Interviewer: The target is a DUF5329 domain-containing protein, with this sequence: MRTQSITALVLSLASQSALASTASDVLYLIEQMNSSPCTFIRNGDEHNGQEAAAHLRRKWDYAKDDVTSTQVFIDEVASKSWFTGRAYQVVCDGQSTSSAEWLSQKLLSKPN

The starting binder is a nanobody, numbered sequentially along its chain: QLQLVESGGGLVQAGGSLRLSCTASGRSIAMGWFRQGPGKEREFVASIIFFDGSTYYADSVKGRFTISRDNAKNTLYLQMNSLKSEDTAVYYCAKIKLSSVSVPGYFDPSLVVWGKGTRVTVSS

Predicted starting complex, target first:
């Protein structure tokens, strides 16, 4: 399905499907954080999963009209402070990773 | 479609006050005020992150101008006090794009959505 005659229709359908898929992914990622026993570090402060998820949910509410893909959500919303630019971190079992990496791994594990 | 509508400009005597407002048609992560004086480049005045209320100011306006927002109305304000003749300019409301929001005070004009501007004239 790579003909020029259907490209416009396919792009329209793919765009709507991608936006619905993006919202589904974002809500999944927020819930992974909400239920996580890890420690979430934001601007040097420690938060549990529920606090971090609530904060991320608020950021999503402000950003959803500007988020065009799940990767944009991870890179521009969920990974860093909008004020300081500092990267968020996750500490699980004594191991620290960036929130971007942590969320990317959760996304890869999302059930169909 | 994002639209930015400024109001509140006008003629004011030096030492006076003026309040600018700007309404966005949708939610914004960050917004700011810029100005362009006669024969000058457009320059940053102030910005605010709507999410948490964090603010930045140009040195030339600190202590005289206050930026604020009303999240329910998607409205940005600039309270301008102790106005000087050098504050005479066209003031532009601007929405800061998501990719630029984490570098406050550093704005590429191509990464900003601009309003039409409102003129402020400060007479001696």
């Amino acid at each position: 399905m790579r003909t020029q005659s259907i490209t416009a229709l396919v792009l329209s359908l793919a765009s709507q499907s991608a936006l619905a898929s993006t919202a589904s992914d974002v809500l999944y990622l927020i819930e992974q954080m909400n239920s996580s026993p890890c420690t979430f570090i934001r601007n040097g402060d420690e938060h549990n999963g529920q606090e971090a998820a609530a904060h991320l949910r608020r950021k999503w509410d402000y950003a959803k009209d500007d988020v065009t893909s799940t990767q944009v959500f991870i890179d521009e919303v969920a990974s860093k402070s909008w004020f300081t630019g500092r990267a968020y971190q996750v500490v699980c079992d004594g191991q620290s990773t960036s929130s971007a990496e942590w969320l990317s791994q959760k996304l890869l594990s999302k059930p169909n | 479609q994002l639209q930015l509508v400024e109001s509140g400009g006008g003629l004011v005597q030096a030492g006076g006050s003026l309040r600018l407002s700007c309404t966005a048609s949708g939610r914004s992560i960050a917004m700011g005020w810029f100005r362009q004086g006669p024969g000058k480049e457009r320059e940053f005045v102030a910005s605010i992150i709507f999410f948490d209320g964090s603010t930045y100011y140009a040195d030339s306006v600190k202590g005289r101008f206050t930026i604020s927002r009303d999240n329910a109305k998607n409205t940005l304000y600039l309270q301008m006090n102790s106005l000087k003749s050098e504050d005479t300019a066209v003031y532009y409301c601007a929405k800061i794009k998501l990719s630029s929001v984490s570098v406050p005070g550093y704005f590429d004009p191509s990464l900003v959505v601009w309003g039409k501007g409102t003129r402020v004239t400060v007479s001696s």

Designer: Every structure and change in binding described here is predicted, not measured.

Interviewer: Is D52->S + L98->I expected to increase the binder's affinity for the target?

Designer: No; a large decrease is expected. In the starting design, binder D52 grazes target F83, while L98 rests against target D66, E76, V77 and W82. The variant has no reliable modelled placement, so contacts cannot show which substitution is responsible. The start remains the working design.

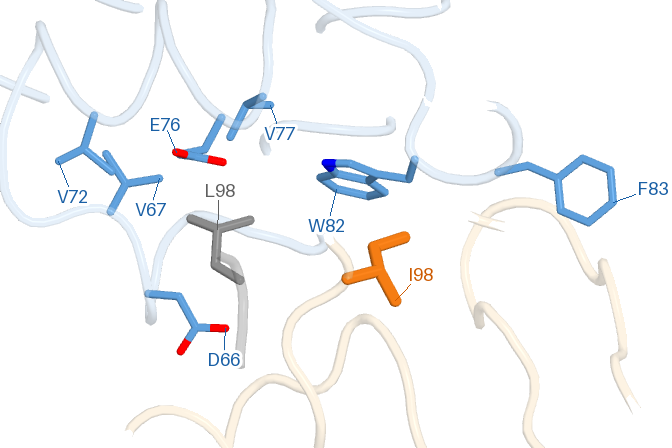
L98->I overlaid on the earlier pose near target D66, E76, V77 and W82, with the old side chain gray, the new one orange and target residues blue. Only one of the repeated predictions is pictured each time, with dashes for its possible hydrogen bonds; only those that persist from model to model count as bonds in the text.

Interviewer: What is your verdict on L98->I + S102->Q: a help, a hindrance, or neither?

Designer: Neither, really, by prediction, so the working design stays. Binder I98 keeps target D66 and E76 but loses V77 and W82. Q102 gives up serine's contact with W82, while binder N71 gains packing against target Y62. Since isoleucine is tolerated here, D52->S becomes the likelier cause of the previous loss, though it isn't isolated.

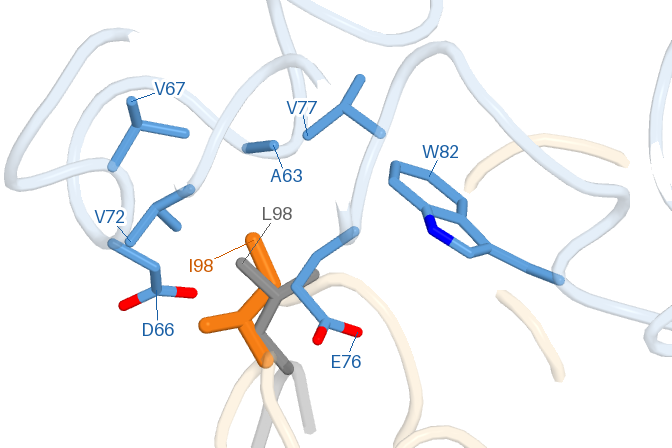
L98->I beside target D66, E76, V77 and W82.

Interviewer: Any binding penalty from F51->L?

Designer: Yes, a large predicted penalty. Binder F51 lies against target H55, R58, K59 and Y62, all helical, and the loop residue W82. Leucine is smaller and lacks the flat aromatic face, which may matter in this design, but the variant's position is too uncertain to tell.

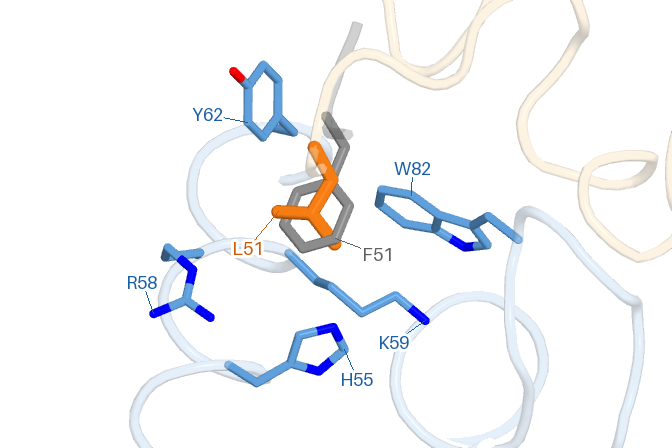
F51->L among target H55, R58, K59, Y62 and W82.

Interviewer: Should R27->L + L98->V raise affinity?

Designer: No; a steep drop is expected. Binder R27 leans on target Y62, and leucine removes its charge and some of its reach. Valine shortens the side chain facing target D66, E76, V77 and W82. Either could hurt, and there is no dependable structure to separate them.

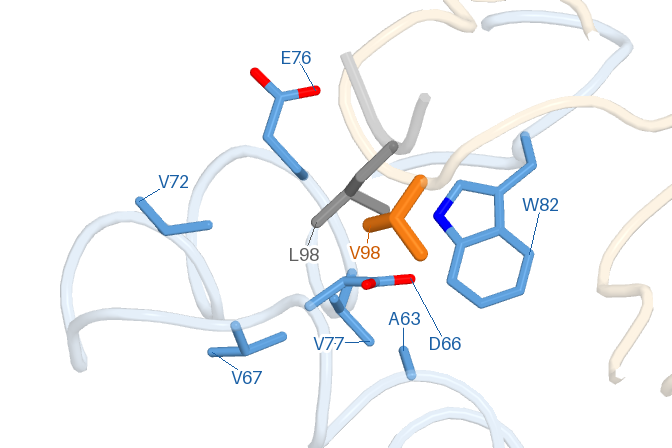
L98->V near target D66, E76, V77 and W82.

Interviewer: Does S54->Y + S102->D help binding, hinder it, or neither?

Designer: It is a major hindrance in the prediction, with no convincing bound arrangement. These small binder serines meet a target loop, S54 at F83 and S102 at W82. Tyrosine might crowd the loop, and aspartate might be costly to bury beside tryptophan, but both ideas are inferences.

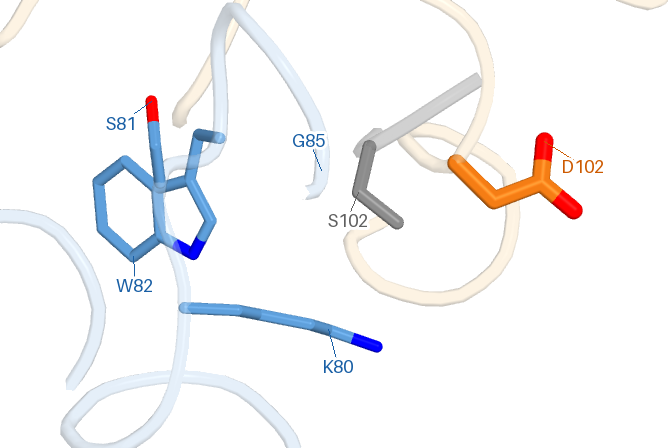
S102->D beside target K80, S81, W82 and G85.

Interviewer: Is there a cost to L98->F + S102->P?

Designer: Yes, binding is predicted to weaken. The larger F98 reaches target V67 and V72 but leaves W82. Binder positions 101 and 102 also lose W82, and binder N71 loses its hydrogen bond to target Y62. Binder S100 gains packing and a backbone hydrogen bond with W82, apparently too little to compensate.

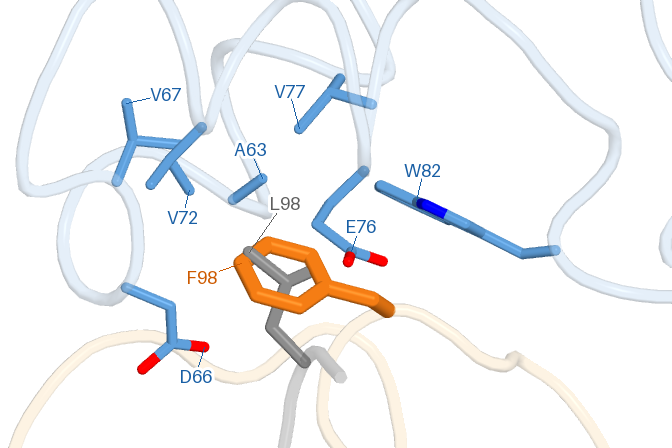
L98->F among target D66, V67, V72, E76, V77 and W82.

Interviewer: Is R27->S expected to increase affinity?

Designer: No; a decrease is expected. The binder's long arginine lies against target Y62, and serine is probably too short to do the same. The variant cannot be placed with confidence, so that explanation is tentative.

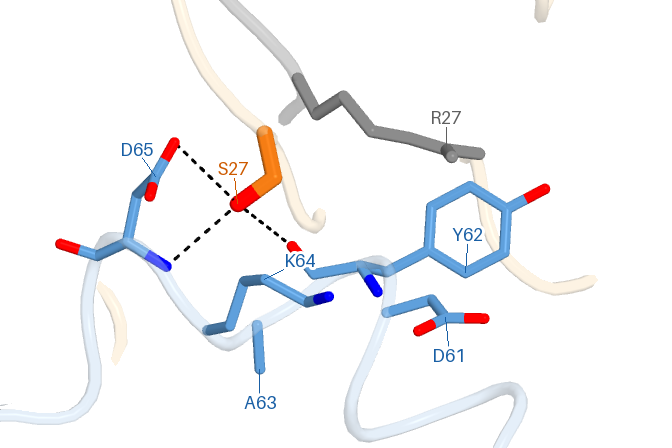
R27->S near target D61, Y62 and K64.

Interviewer: How would you judge S28->T + S54->N for binding?

Designer: A large predicted help, and this becomes the working design. Binder residue 28 still only brushes target Y62, and residue 54 still sits against target F83. Threonine adds a methyl group and asparagine an amide that could lie over a ring, but the unchanged contacts neither explain the gain nor assign it to one substitution.

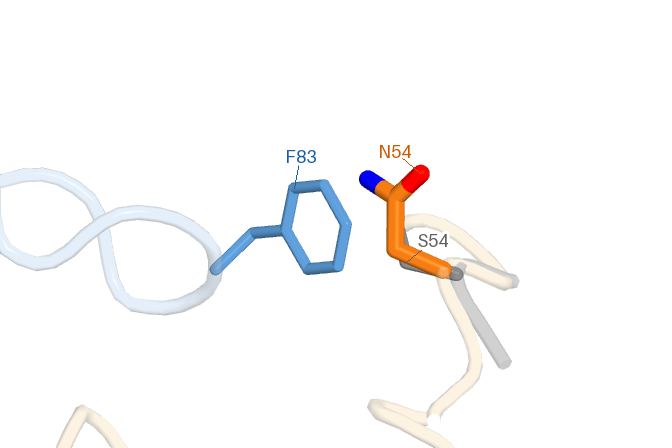
S54->N beside target F83.

Interviewer: Any penalty from F51->L on this new background?

Designer: Yes, a large one is predicted again. This time binder L51 is placed against the same target residues as phenylalanine, H55, R58, K59, Y62 and W82, and even adds a hydrogen bond from its backbone to R58. The contacts don't account for the loss; having the same neighbors need not mean fitting them equally well.

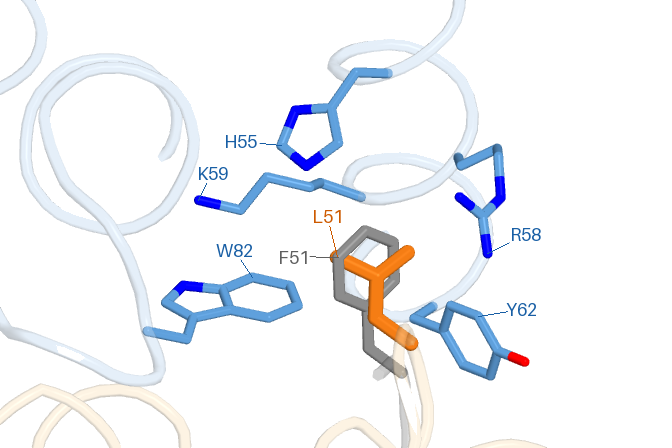
F51->L with target H55, R58, K59, Y62 and W82.

Interviewer: Would you expect tighter binding from S99->R?

Designer: No; weaker binding is expected. Binder S99 hardly reaches target E76, whereas arginine packs against it, though without a salt bridge. Meanwhile binder R27 ends up near target K64, and repulsion between those positive charges may outweigh the added contact.

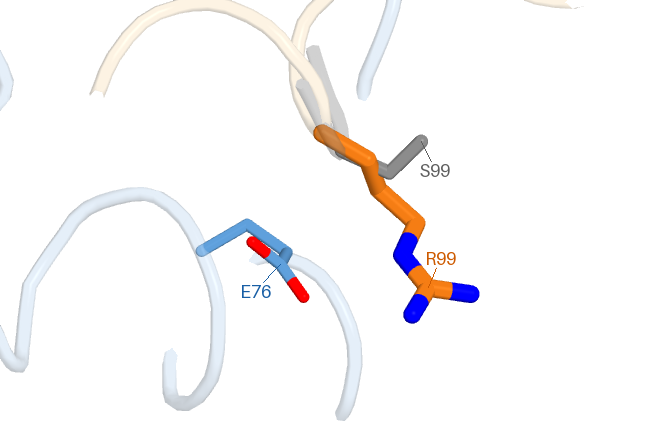
S99->R beside target E76.

Interviewer: Is N54->S + T55->A a help, a hindrance, or neither?

Designer: A predicted hindrance. Binder residue 54 stays against target F83, residue 55 stays at its fringe, and binder I29 gains contact with target D66, so nothing obvious is lost. The result fits a preference for asparagine at 54, but the accompanying alanine prevents a firm conclusion.

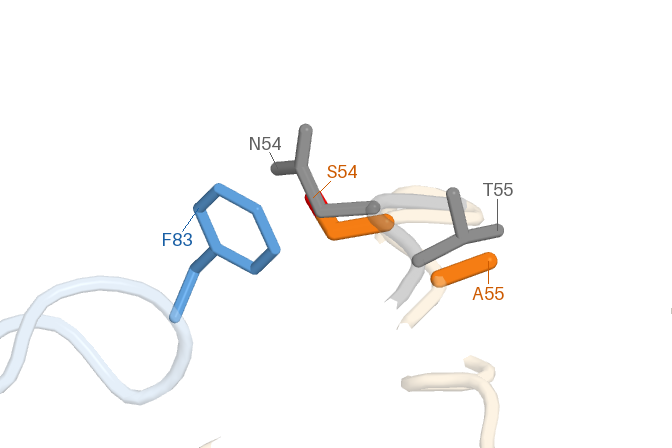
N54->S + T55->A near target F83.

Interviewer: Any binding penalty from I29->V?

Designer: None; it's a predicted bonus, and V29 joins the working design. Valine is one carbon smaller yet keeps the contacts with target Y62, A63 and W82, while binder L98 loses target V77. Perhaps the smaller side chain settles more easily between helix and loop, though the contacts alone don't show that.

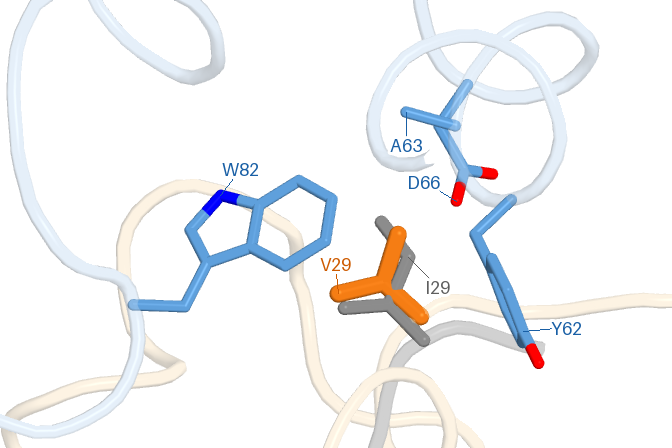
I29->V among target Y62, A63, D66 and W82.

Interviewer: Is F51->L + F107->T expected to increase affinity?

Designer: Yes, an increase is expected, and both substitutions are carried forward. Binder L51 keeps target R58, K59, Y62 and W82 but loses H55. Binder residue 107 has no consistent target contact before or after. F51->L alone is strongly unfavorable in the earlier designs, so its effect may depend on T107 or V29, or T107 may offset its cost. The contacts leave this unresolved.

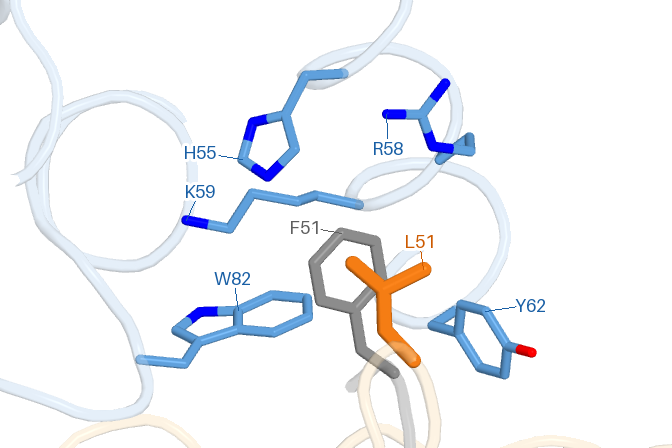
F51->L near target H55, R58, K59, Y62 and W82.

Interviewer: What is your verdict on S102->L?

Designer: A severe hindrance to predicted binding. In the working design, binder S102 forms a backbone-to-backbone hydrogen bond with target W82. Leucine trades it for packing against target K80, W82 and G85, and binder R27 loses target Y62. The bulkier side chain probably shifts the backbones out of bonding position.

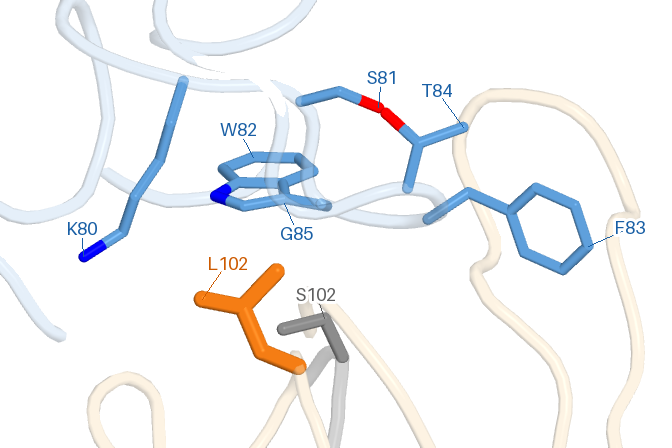
S102->L beside target K80, W82 and G85.

Interviewer: Does F50->L + S102->L carry a penalty?

Designer: Yes, a heavy computed penalty, and no trustworthy placement emerges. The original residues supply F50's contact with target Y62 and S102's backbone bond to target W82. Because S102->L is already very damaging alone, this says little about leucine at 50.

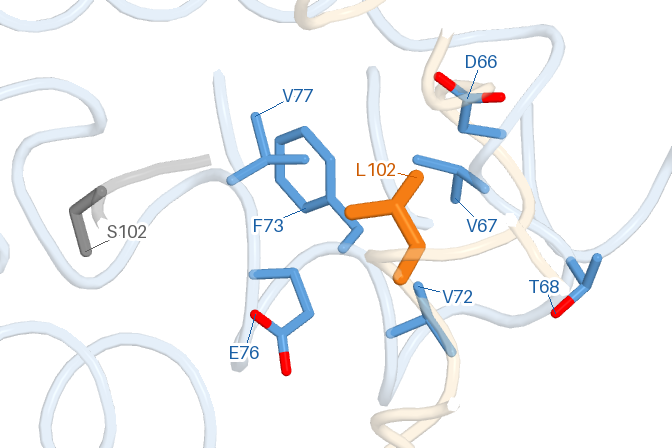
S102->L overlaid on the earlier pose, with target D66, V67, V72, E76 and V77.

Interviewer: Should L98->A improve affinity?

Designer: No; a large decrease is expected. Binder L98 fits against target D66, E76 and W82, whereas alanine only skims E76 and W82. Binder V29 also loses target Y62. Leucine's nonpolar bulk seems to fill this space and help seat the neighboring parts of the binder.

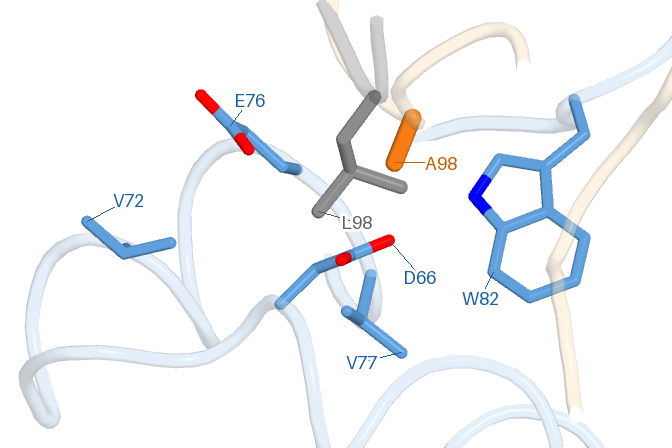
L98->A near target D66, E76 and W82.

Interviewer: Does T28->S + L98->N help, hinder, or do neither?

Designer: It is predicted to hinder greatly, leaving the bound position uncertain. Binder T28 only lightly touches target Y62 and D66, while L98 is well packed. Asparagine is near leucine in size but polar, so it may suit the space beside target W82 poorly. Removing T28 could also contribute.

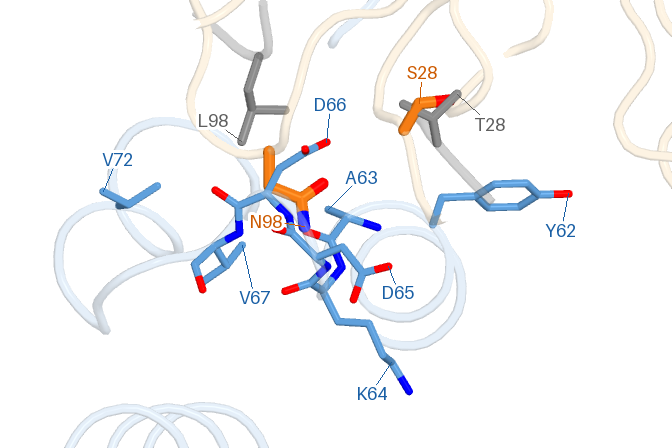
L98->N + T28->S overlaid on the earlier pose, near target Y62, D66 and V72.

Interviewer: Any binding penalty from K95->Y + S99->K?

Designer: Yes, a large one is predicted. Binder K95 makes a salt bridge with target D66, which neutral tyrosine cannot replace. Lysine at 99 adds a positive charge at the edge of target E76, where arginine is unfavorable. With no reliable structure for the variant, the blame cannot be divided.

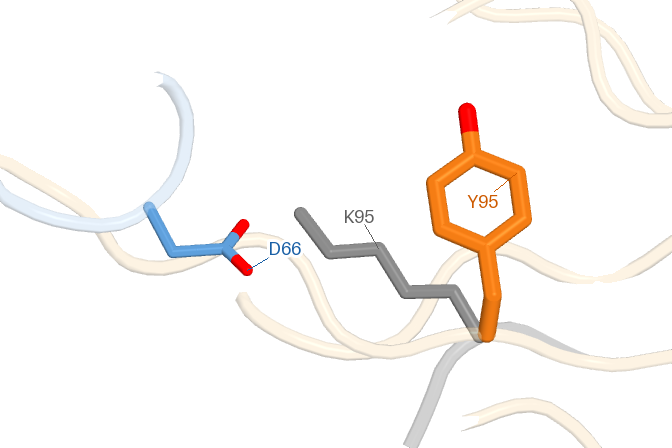
K95->Y overlaid on the earlier pose beside target D66.

Interviewer: Is N54->S + V101->Y expected to strengthen binding?

Designer: No; much weaker binding is expected. Binder residues 54 and 101 still meet target F83 and W82 respectively, but binder S102 loses its backbone bond to W82, and binder L51 loses target K59. Tyrosine's bulk may displace the binder's loop, although giving up N54 may matter too.

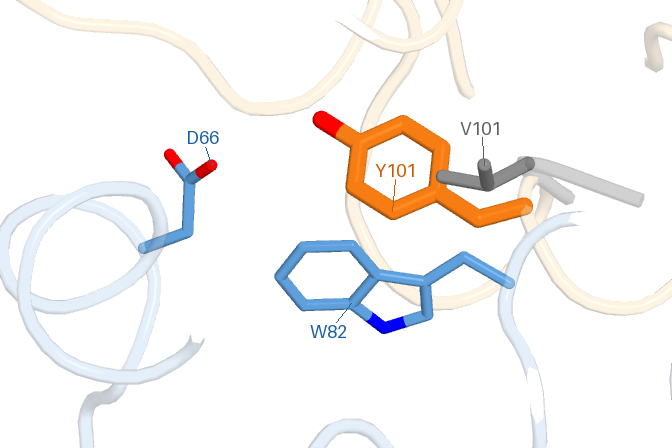
V101->Y near target D66 and W82.

Interviewer: Which design comes out best overall?

Designer: The one carrying S28->T + I29->V + F51->L + S54->N + F107->T. It is predicted to bind far better than the start, and its interface is modelled with confidence.

Its sequence is: QLQLVESGGGLVQAGGSLRLSCTASGRTVAMGWFRQGPGKEREFVASIIFLDGNTYYADSVKGRFTISRDNAKNTLYLQMNSLKSEDTAVYYCAKIKLSSVSVPGYTDPSLVVWGKGTRVTVSS

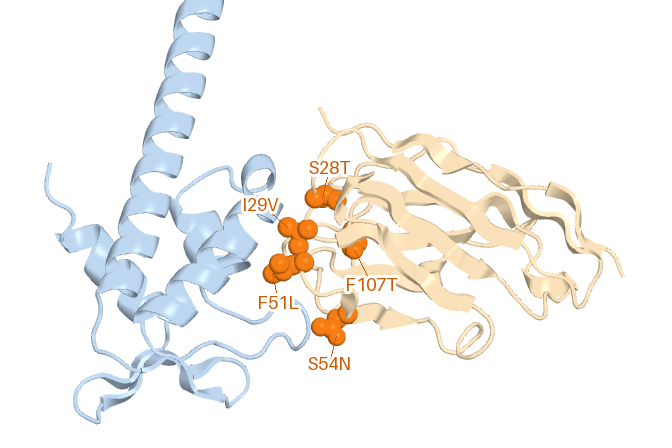
The final complex, with the target pale blue, the binder pale orange and side chains that differ from the start as orange spheres.

Interviewer: What does this target want from a binder?

Designer: The predictions favor close packing around the target's aromatic Y62, W82 and F83. Binder V29 and L51 span Y62 and W82, F50 adds to Y62, and I49, L98 and V101 meet W82. Binder I49, N54 and Y56 gather around F83.

Polar contacts complete the interface. Binder R27 and K95 form salt bridges with target D61 and D66 respectively, which argues for long, positive side chains there. Binder N71 hydrogen bonds to target Y62, Y56 to the backbone of F83, and S102 to the backbone of W82.

The predictions prefer valine to isoleucine at binder position 29, a leucine-sized nonpolar residue at 98, and a small serine at 102. T28 with N54, and L51 with T107, are supported only as pairs. They disfavor shortening R27, shrinking L98, putting arginine at 99 or leucine at 102, and making F51->L alone while I29 and F107 remain. Variants with tyrosine at 54, 95 or 101 also fare badly, though each carries a second substitution. Around target W82, preserving the backbone hydrogen bond appears to matter more than adding side-chain contact.